# Nanobody substitutions against DNA polymerase III subunit epsilon

The target is DNA polymerase III subunit epsilon from Gammaproteobacteria.

Target sequence (possibly a single domain): MPFSQDDLRALVERTMPFGKYQGRVLADLPEPYLLWFADKGFPKGELGRLMALMLMLKMDGTDGLLKPLRQ

Starting nanobody (numbered sequentially, not by an antibody scheme): QVQLVESGGGLVQAGGSLRLSCAASGFPSRILTYNWFRRAPGKEREFVAAIIVDNGYPFYTDSVQGRFTISRDHAKNTVSLQMNSLRPEDTAVYYCAARELHGGRSYKYWGQGTRVTVSA

Here is the predicted structure of the unmutated complex.
Amino acid sequence: MPFSQDDLRALVERTMPFGKYQGRVLADLPEPYLLWFADKGFPKGELGRLMALMLMLKMDGTDGLLKPLRQ
Amino acid sequence: QVQLVESGGGLVQAGGSLRLSCAASGFPSRILTYNWFRRAPGKEREFVAAIIVDNGYPFYTDSVQGRFTISRDHAKNTVSLQMNSLRPEDTAVYYCAARELHGGRSYKYWGQGTRVTVSA
């Protein structure tokens, strides 16, 4: 697998804790929103790491890796 | 002119180590990620590792997790891949690639590759 299963599972389980998309699953955050954070700075810690991963998956066209993990 | 130049490949016995380097220059805009990919004989190119420029977080394919470390020297604008505990299945041509923050969905910039051969 190109990425850790724990990281991929977190993307479909964890939610955005603040801002315009508070409560939305990280995997469902819009690419423009993620790009804004990439330009201005991702949040510190695990949240920022997972947001950067989600952006990378969307831009690579590999976010389909998340399909089997979604509920 | 954008350039990515890999170096550090070679022949090494199983269990050994190599350090690959990628010198990056000429990018007109901010880079989102630097990546390493590899292509084994007779196989398609596969992702190995990535580093997010903004926060420095690394990501790895499962088969190299714990053995390979991607790192970036901001001052020299180089990306490195430290490869430890090498196995014959790591034999491949390794490619450095980069993606600009606002450059769209594809990796537009690739190095020529550096060959790594791991003997049994």

All structures and binding effects here are computed, not measured.

## Step 1: R99V

The predicted effect of R99V on binding is strongly detrimental. In the starting design, our first baseline, Arg99 in the binder's CDR3 forms a salt bridge with target Asp60, hydrogen bonds to the backbone of target Met59 and rests against both. Valine is short and has no polar group, so it probably cannot replace those bonds. The variant has no reliable bound structure to confirm this, and Arg99 stays.

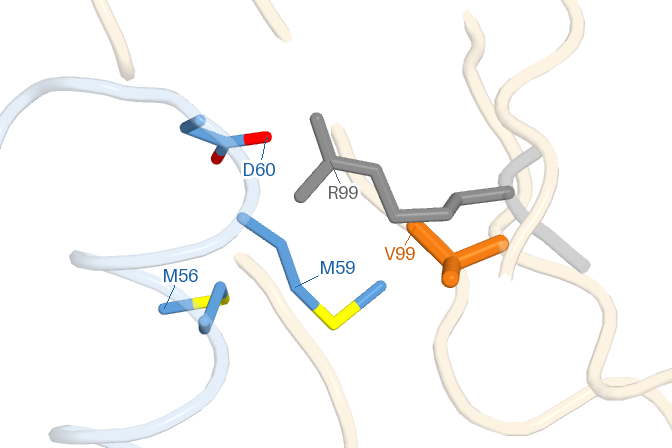
R99V near target Met56, Met59 and Asp60, with the old side chain in gray, the new one in orange and target residues in blue. The close-ups each come from a single predicted structure, whose polar contacts are dashed; the text follows the consensus of the predictions, so the two can differ.

## Step 2: D54N

With D54N in place, the binder is predicted to bind about as well as the baseline. Asp54 in CDR2 lies against target Phe42 and hydrogen bonds to its backbone. Asparagine makes the same kinds of contact with target Ala38 instead, while binder Phe59 picks up target Ala52. This looks like an even trade between polar side chains of similar shape, suggesting that the charge is dispensable. The substitution is not kept.

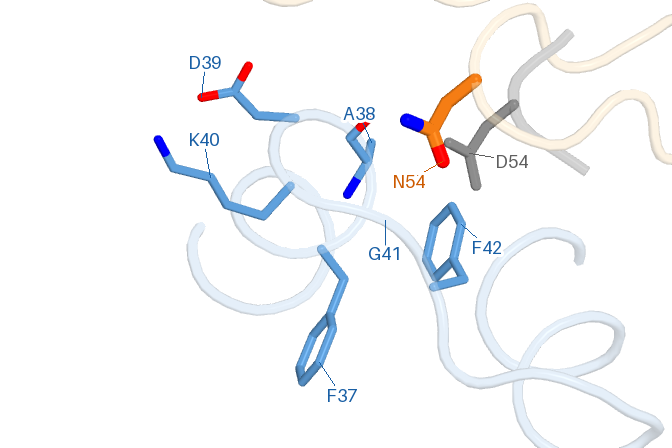
D54N beside the target stretch from Phe37 to Phe42.

## Step 3: N55W

A quick read on N55W: it seems neutral for predicted binding. Asn55 in CDR2 only grazes target Phe42, Gly48, Arg49 and Ala52. Tryptophan settles against target Gly41 and Phe42, but neighboring binder Asp54 loses its hydrogen bond to the Phe42 backbone. The added packing may simply offset the lost bond, and the baseline is unchanged.

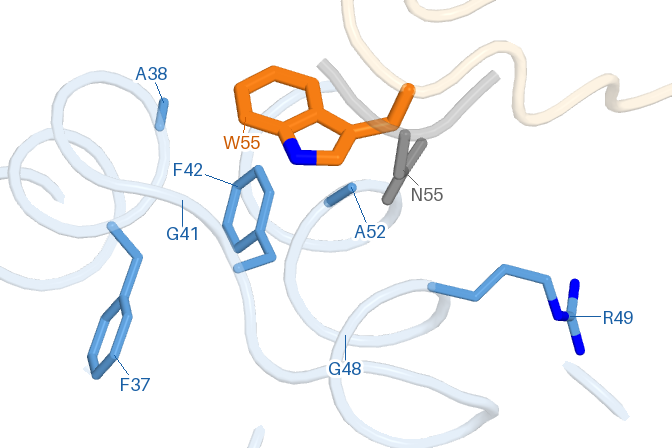
N55W with target residues including Gly41, Phe42, Arg49 and Ala52.

## Step 4: D54Y

The computed effect of D54Y on binding is very unfavorable. Binder Asp54 fits closely against the target loop at Phe42, and with tyrosine there the nanobody cannot be placed with confidence. A likely reading is that a site suited to aspartate or asparagine has no room for a large ring, whose hydroxyl would also sit too far out for the backbone bond. Asp54 stays.

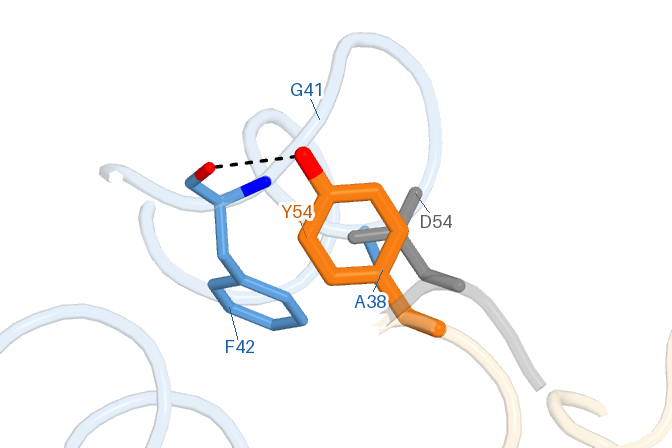
D54Y next to target Ala38, Gly41 and Phe42.

## Step 5: R30P

With R30P, the binder is expected to hold the target much as before. Arg30 in CDR1 leans on target Asp39, forming a salt bridge and a hydrogen bond to its backbone. Proline makes no lasting contact, and binder Thr61 also stops packing against target Pro2. These losses cost surprisingly little, perhaps because proline's rigidity compensates by steadying the loop. The baseline keeps arginine.

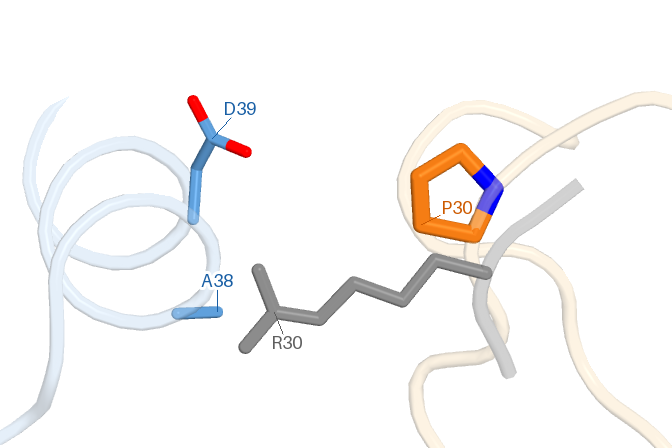
R30P near target Ala38 and Asp39.

## Step 6: R30G

R30G seems to hurt binding in the prediction. Glycine removes the side chain that engages target Asp39, and no dependable complex emerges. Proline gives up those contacts too without a penalty, so the missing salt bridge cannot be the whole explanation. More plausibly, glycine makes CDR1 too flexible. The substitution is dropped.

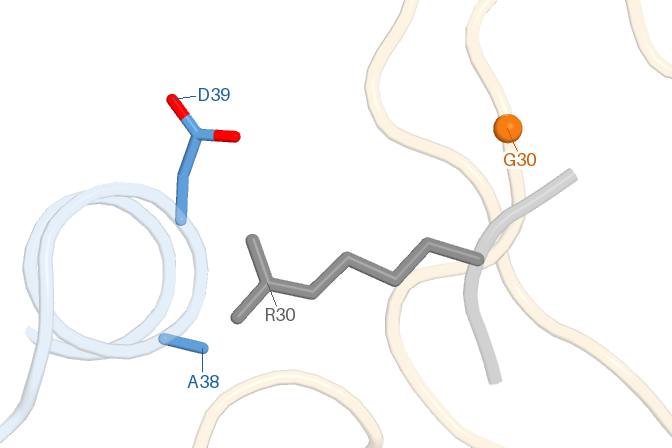
R30G with target Ala38 and Asp39.

## Step 7: R99Y

The modelled effect of R99Y on binding is severely detrimental. The substitution removes the arginine that links CDR3 to target Met59 and Asp60, leaving the binding mode uncertain. Unlike valine, tyrosine can donate a hydrogen bond, so having a donor is evidently not enough. Its long, rigid ring may put the hydroxyl in an unhelpful place or crowd the site. The baseline stands.

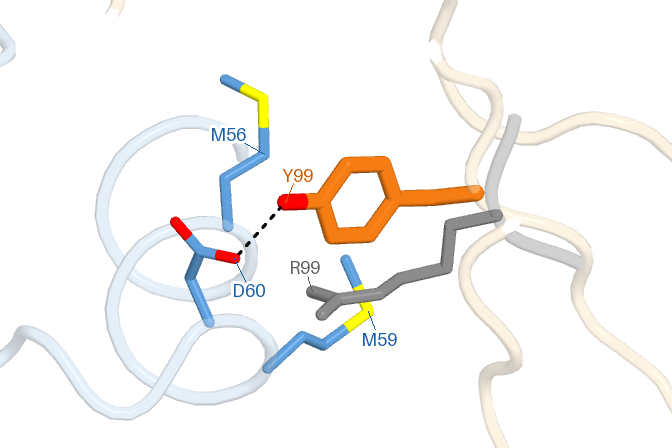
R99Y facing target Met56, Met59 and Asp60.

## Step 8: L32V

With L32V in place, the binder is predicted to bind less well. Leu32 in CDR1 makes hydrophobic contact with target Leu55 and Met59. Valine is also nonpolar, but it is shorter and branches closer to the backbone, so it may fall short of the target surface. That remains an inference, since the variant yields no trustworthy pose. Leu32 is retained.

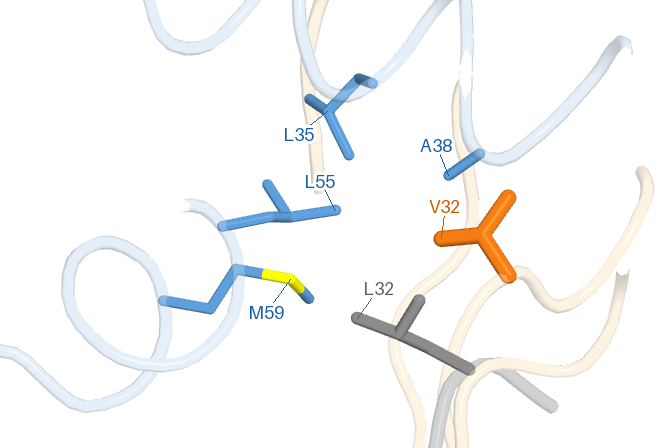
L32V among target Leu35, Ala38, Leu55 and Met59.

## Step 9: N55D

In brief, N55D seems to weaken predicted binding. Binder Asn55 only brushes the target around Phe42 and Arg49, and the aspartate variant has no well-defined placement, so the contacts do not explain the loss. One possibility is that a second negative charge beside binder Asp54 disturbs CDR2. Asn55 stays.

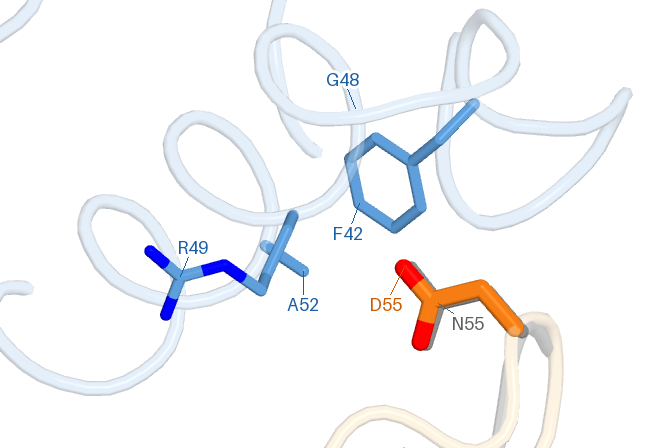
N55D overlaid on the baseline's pose, with target Phe42, Gly48, Arg49 and Ala52.

## Step 10: R105W

The effect of R105W on predicted binding is a large loss. Arg105 in CDR3 pairs with target Glu31, hydrogen bonds to the backbone of target Lys58 and touches target Met59. Tryptophan replaces a flexible, charged chain with a bulky neutral ring. Either lost polar contacts or crowding could be responsible, and the modelled complex is too uncertain to separate them. The substitution is not carried forward.

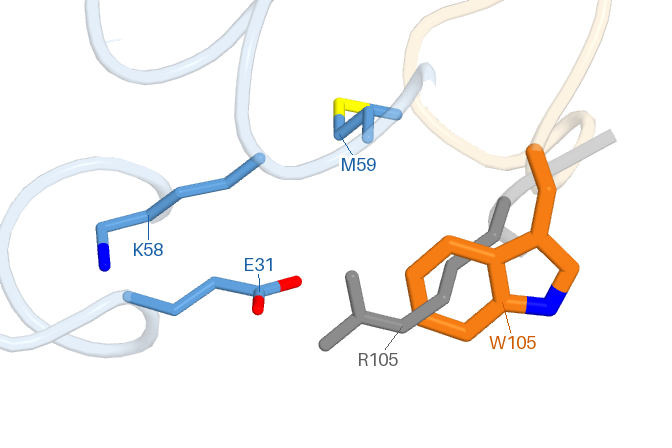
R105W near target Glu31, Lys58 and Met59.

## Step 11: F59M

Carrying F59M, the binder is expected to bind the target more weakly. Phe59 in CDR2 nestles among target Phe3, Arg49, Leu53 and Met56, a largely hydrophobic patch. Methionine keeps the greasy character, but the variant finds no convincing bound arrangement. The patch probably prefers a flat, rigid ring to a flexible chain. Phe59 remains.

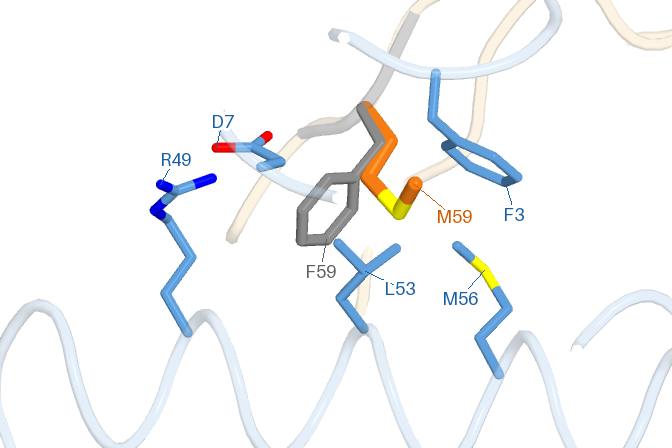
F59M overlaid on the baseline's pose, with target Phe3, Asp7, Arg49, Leu53 and Met56.

## Step 12: R99H

A quick read on R99H: it seems to help predicted binding a great deal. Histidine keeps arginine's packing against target Met59, gives up the bond to its backbone, and replaces the salt bridge to target Asp60 with a hydrogen bond. A compact polar ring may fit where valine offers no bonding group and tyrosine is too large.

The surrounding contacts shift too. Binder Leu32 trades target Leu55 for Ala38, and binder Leu101 moves from target Ala38 to Leu35. Target Glu31 loses its salt bridge with binder Arg105 and gains a hydrogen bond with binder Ser106. Some of the benefit may come from this resettling of the loops. The R99H design becomes the baseline.

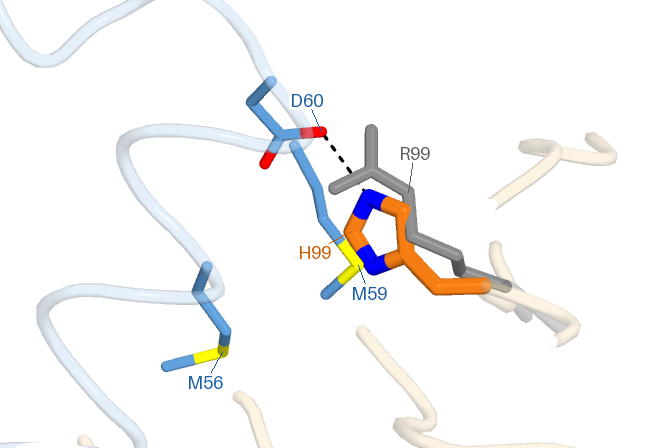
R99H beside target Met56, Met59 and Asp60.

## Step 13: F59I

The predicted effect of F59I on binding is strongly detrimental against the new baseline. Binder Phe59 spans target Phe3, Arg49, Leu53 and Met56, whereas isoleucine reaches only Leu53. Some contacts appear elsewhere, including binder Phe47 against target Met56, but binder Asp54, Asp62 and Leu101 lose interactions with target Phe42, Met1 and Leu35, respectively. The branched side chain seems to underfill the patch and let the interface shift. Phe59 is kept.

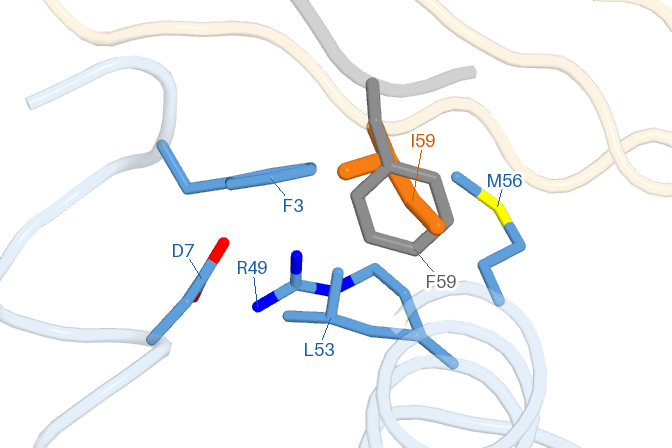
F59I with target Phe3, Asp7, Arg49, Leu53 and Met56.

## Step 14: D54S

With D54S in place, the binder is computed to bind far worse. In this baseline, Asp54 sits against target Gly41 and Phe42 and bonds to the Phe42 backbone. Serine only skims target Ala38 and Phe42. Binder Phe59 also loses target Arg49, and binder Thr61 loses its bond to the backbone of target Met1. Serine is polar but probably too short to anchor the loop as aspartate or asparagine can. The baseline does not change.

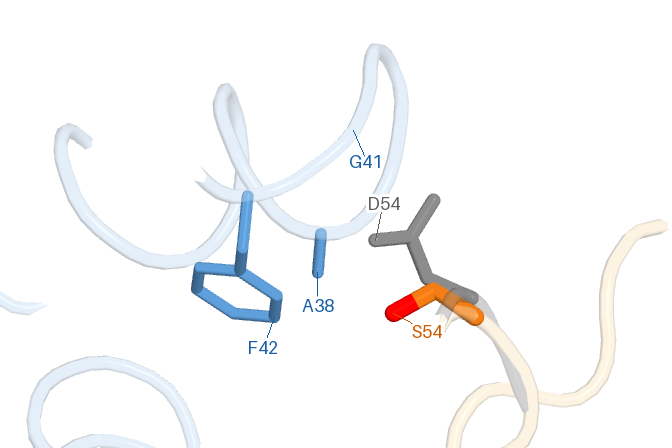
D54S near target Ala38, Gly41 and Phe42.

## Step 15: Y57R

Y57R seems to hurt modelled binding badly. Tyr57 in CDR2 lies against target Arg49, and aromatic rings are generally good partners for arginine. The substitution removes the ring and would bring like charges together. Repulsion is a reasonable guess, though there is no credible bound structure to check it against. Tyr57 stays.

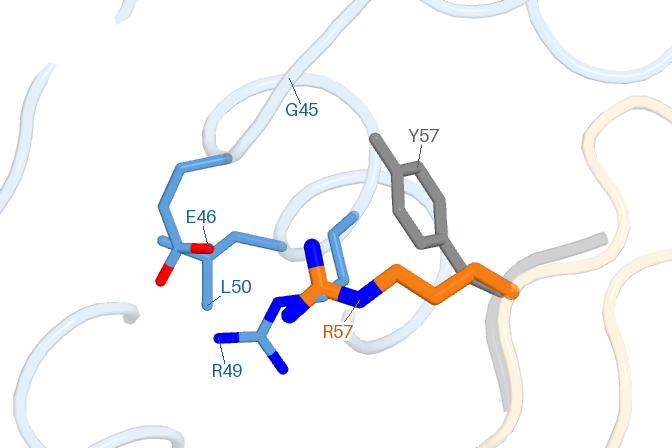
Y57R overlaid on the baseline's pose, with target Gly45, Glu46, Arg49 and Leu50.

## Step 16: F59W

The computed effect of F59W on binding is sharply negative. Tryptophan retains phenylalanine's contacts with target Phe3, Leu53 and Met56, and reaches Leu8 in place of Arg49. However, binder Phe47 comes off target Pro2, and binder Asp54 loses both its packing and its hydrogen bond at target Phe42. The larger ring apparently fits only at the expense of other anchors, so it is not adopted.

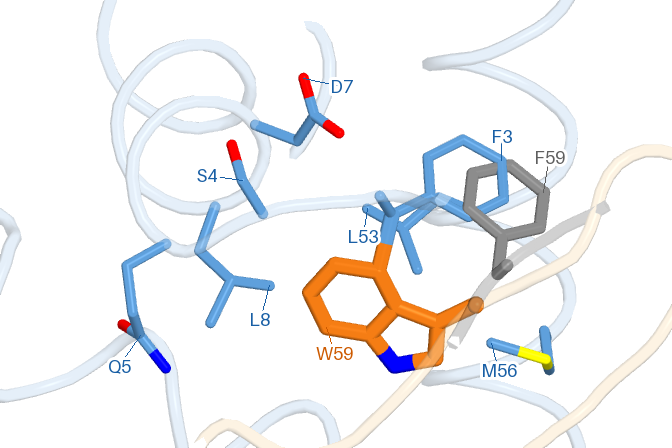
F59W among target residues including Phe3, Leu8, Leu53 and Met56.

## Step 17: I52G

With I52G, the binder is predicted to bind much more weakly. Ile52 in CDR2 covers target Ala52, while glycine has only a glancing contact with target Met56. As with F59W, binder Phe47 loses target Pro2 and binder Asp54 loses target Phe42, despite a new bond from binder Arg30 to the backbone of target Ala38. Removing the side chain probably leaves a gap and loosens CDR2. Ile52 is retained.

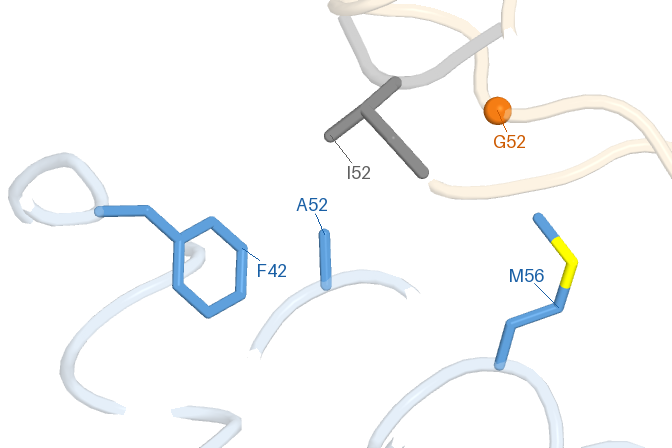
I52G with target Phe42, Ala52 and Met56.

## Step 18: G104S

In brief, G104S seems to help predicted binding. Position 104 in CDR3 hardly reaches target Leu35 as either glycine or serine, so direct contacts do not account for the gain. Serine allows fewer backbone conformations and may help hold the loop in its bound shape. The substitution joins the baseline.

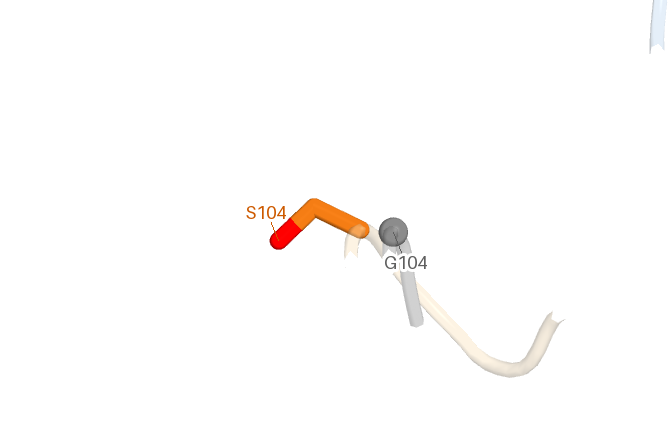
G104S, with no target residue close enough to be drawn.

## The best design and what the target wants

The best design carries R99H and G104S, and is predicted to bind far better than the starting nanobody, with a confidently modelled interface.

Final sequence: QVQLVESGGGLVQAGGSLRLSCAASGFPSRILTYNWFRRAPGKEREFVAAIIVDNGYPFYTDSVQGRFTISRDHAKNTVSLQMNSLRPEDTAVYYCAAHELHGSRSYKYWGQGTRVTVSA

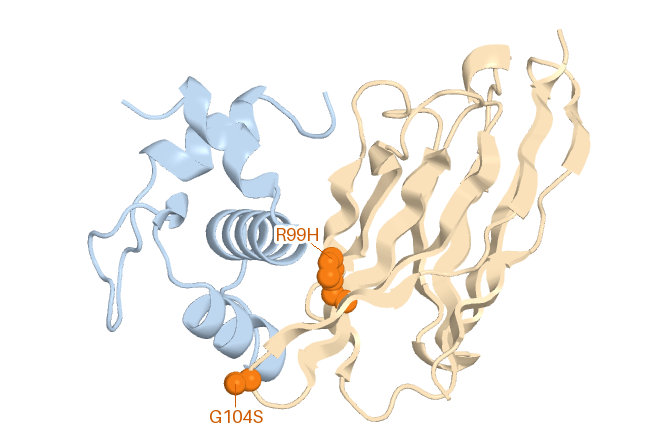
The whole final complex, with the target in pale blue, the binder in pale orange and the side chains changed by R99H and G104S as orange spheres.

The predictions favor a closely fitted CDR2. Binder position 59 does best with phenylalanine against target Phe3, Arg49, Leu53 and Met56, where methionine, isoleucine and tryptophan all fare worse. Binder Ile52 supplies hydrophobic bulk over target Ala52, and binder Tyr57 offers a ring to target Arg49. Position 54 suits a medium-sized polar side chain near target Phe42, either aspartate or, at least in the starting design, asparagine. Framework residues Phe47, Thr61 and Asp62 hold the target's N-terminus, although no substitution tests them.

In CDR3, the predictions favor histidine at 99, against target Met59 and Asp60, and serine over glycine at 104. In the final model, binder Leu101 rests on target Leu35 and Asp39, binder Ser106 touches target Met59, and binder Lys108 forms a salt bridge with target Asp60. In CDR1, the starting design does better with leucine than valine at 32 and tolerates proline in place of Arg30.

The predictions argue against glycine at binder positions 30 and 52, tyrosine or serine at 54, aspartate at 55, arginine at 57, valine or tyrosine at 99, and tryptophan at 105. Overall, they favor side chains whose size and shape suit their own site while leaving the CDR2 anchors in place.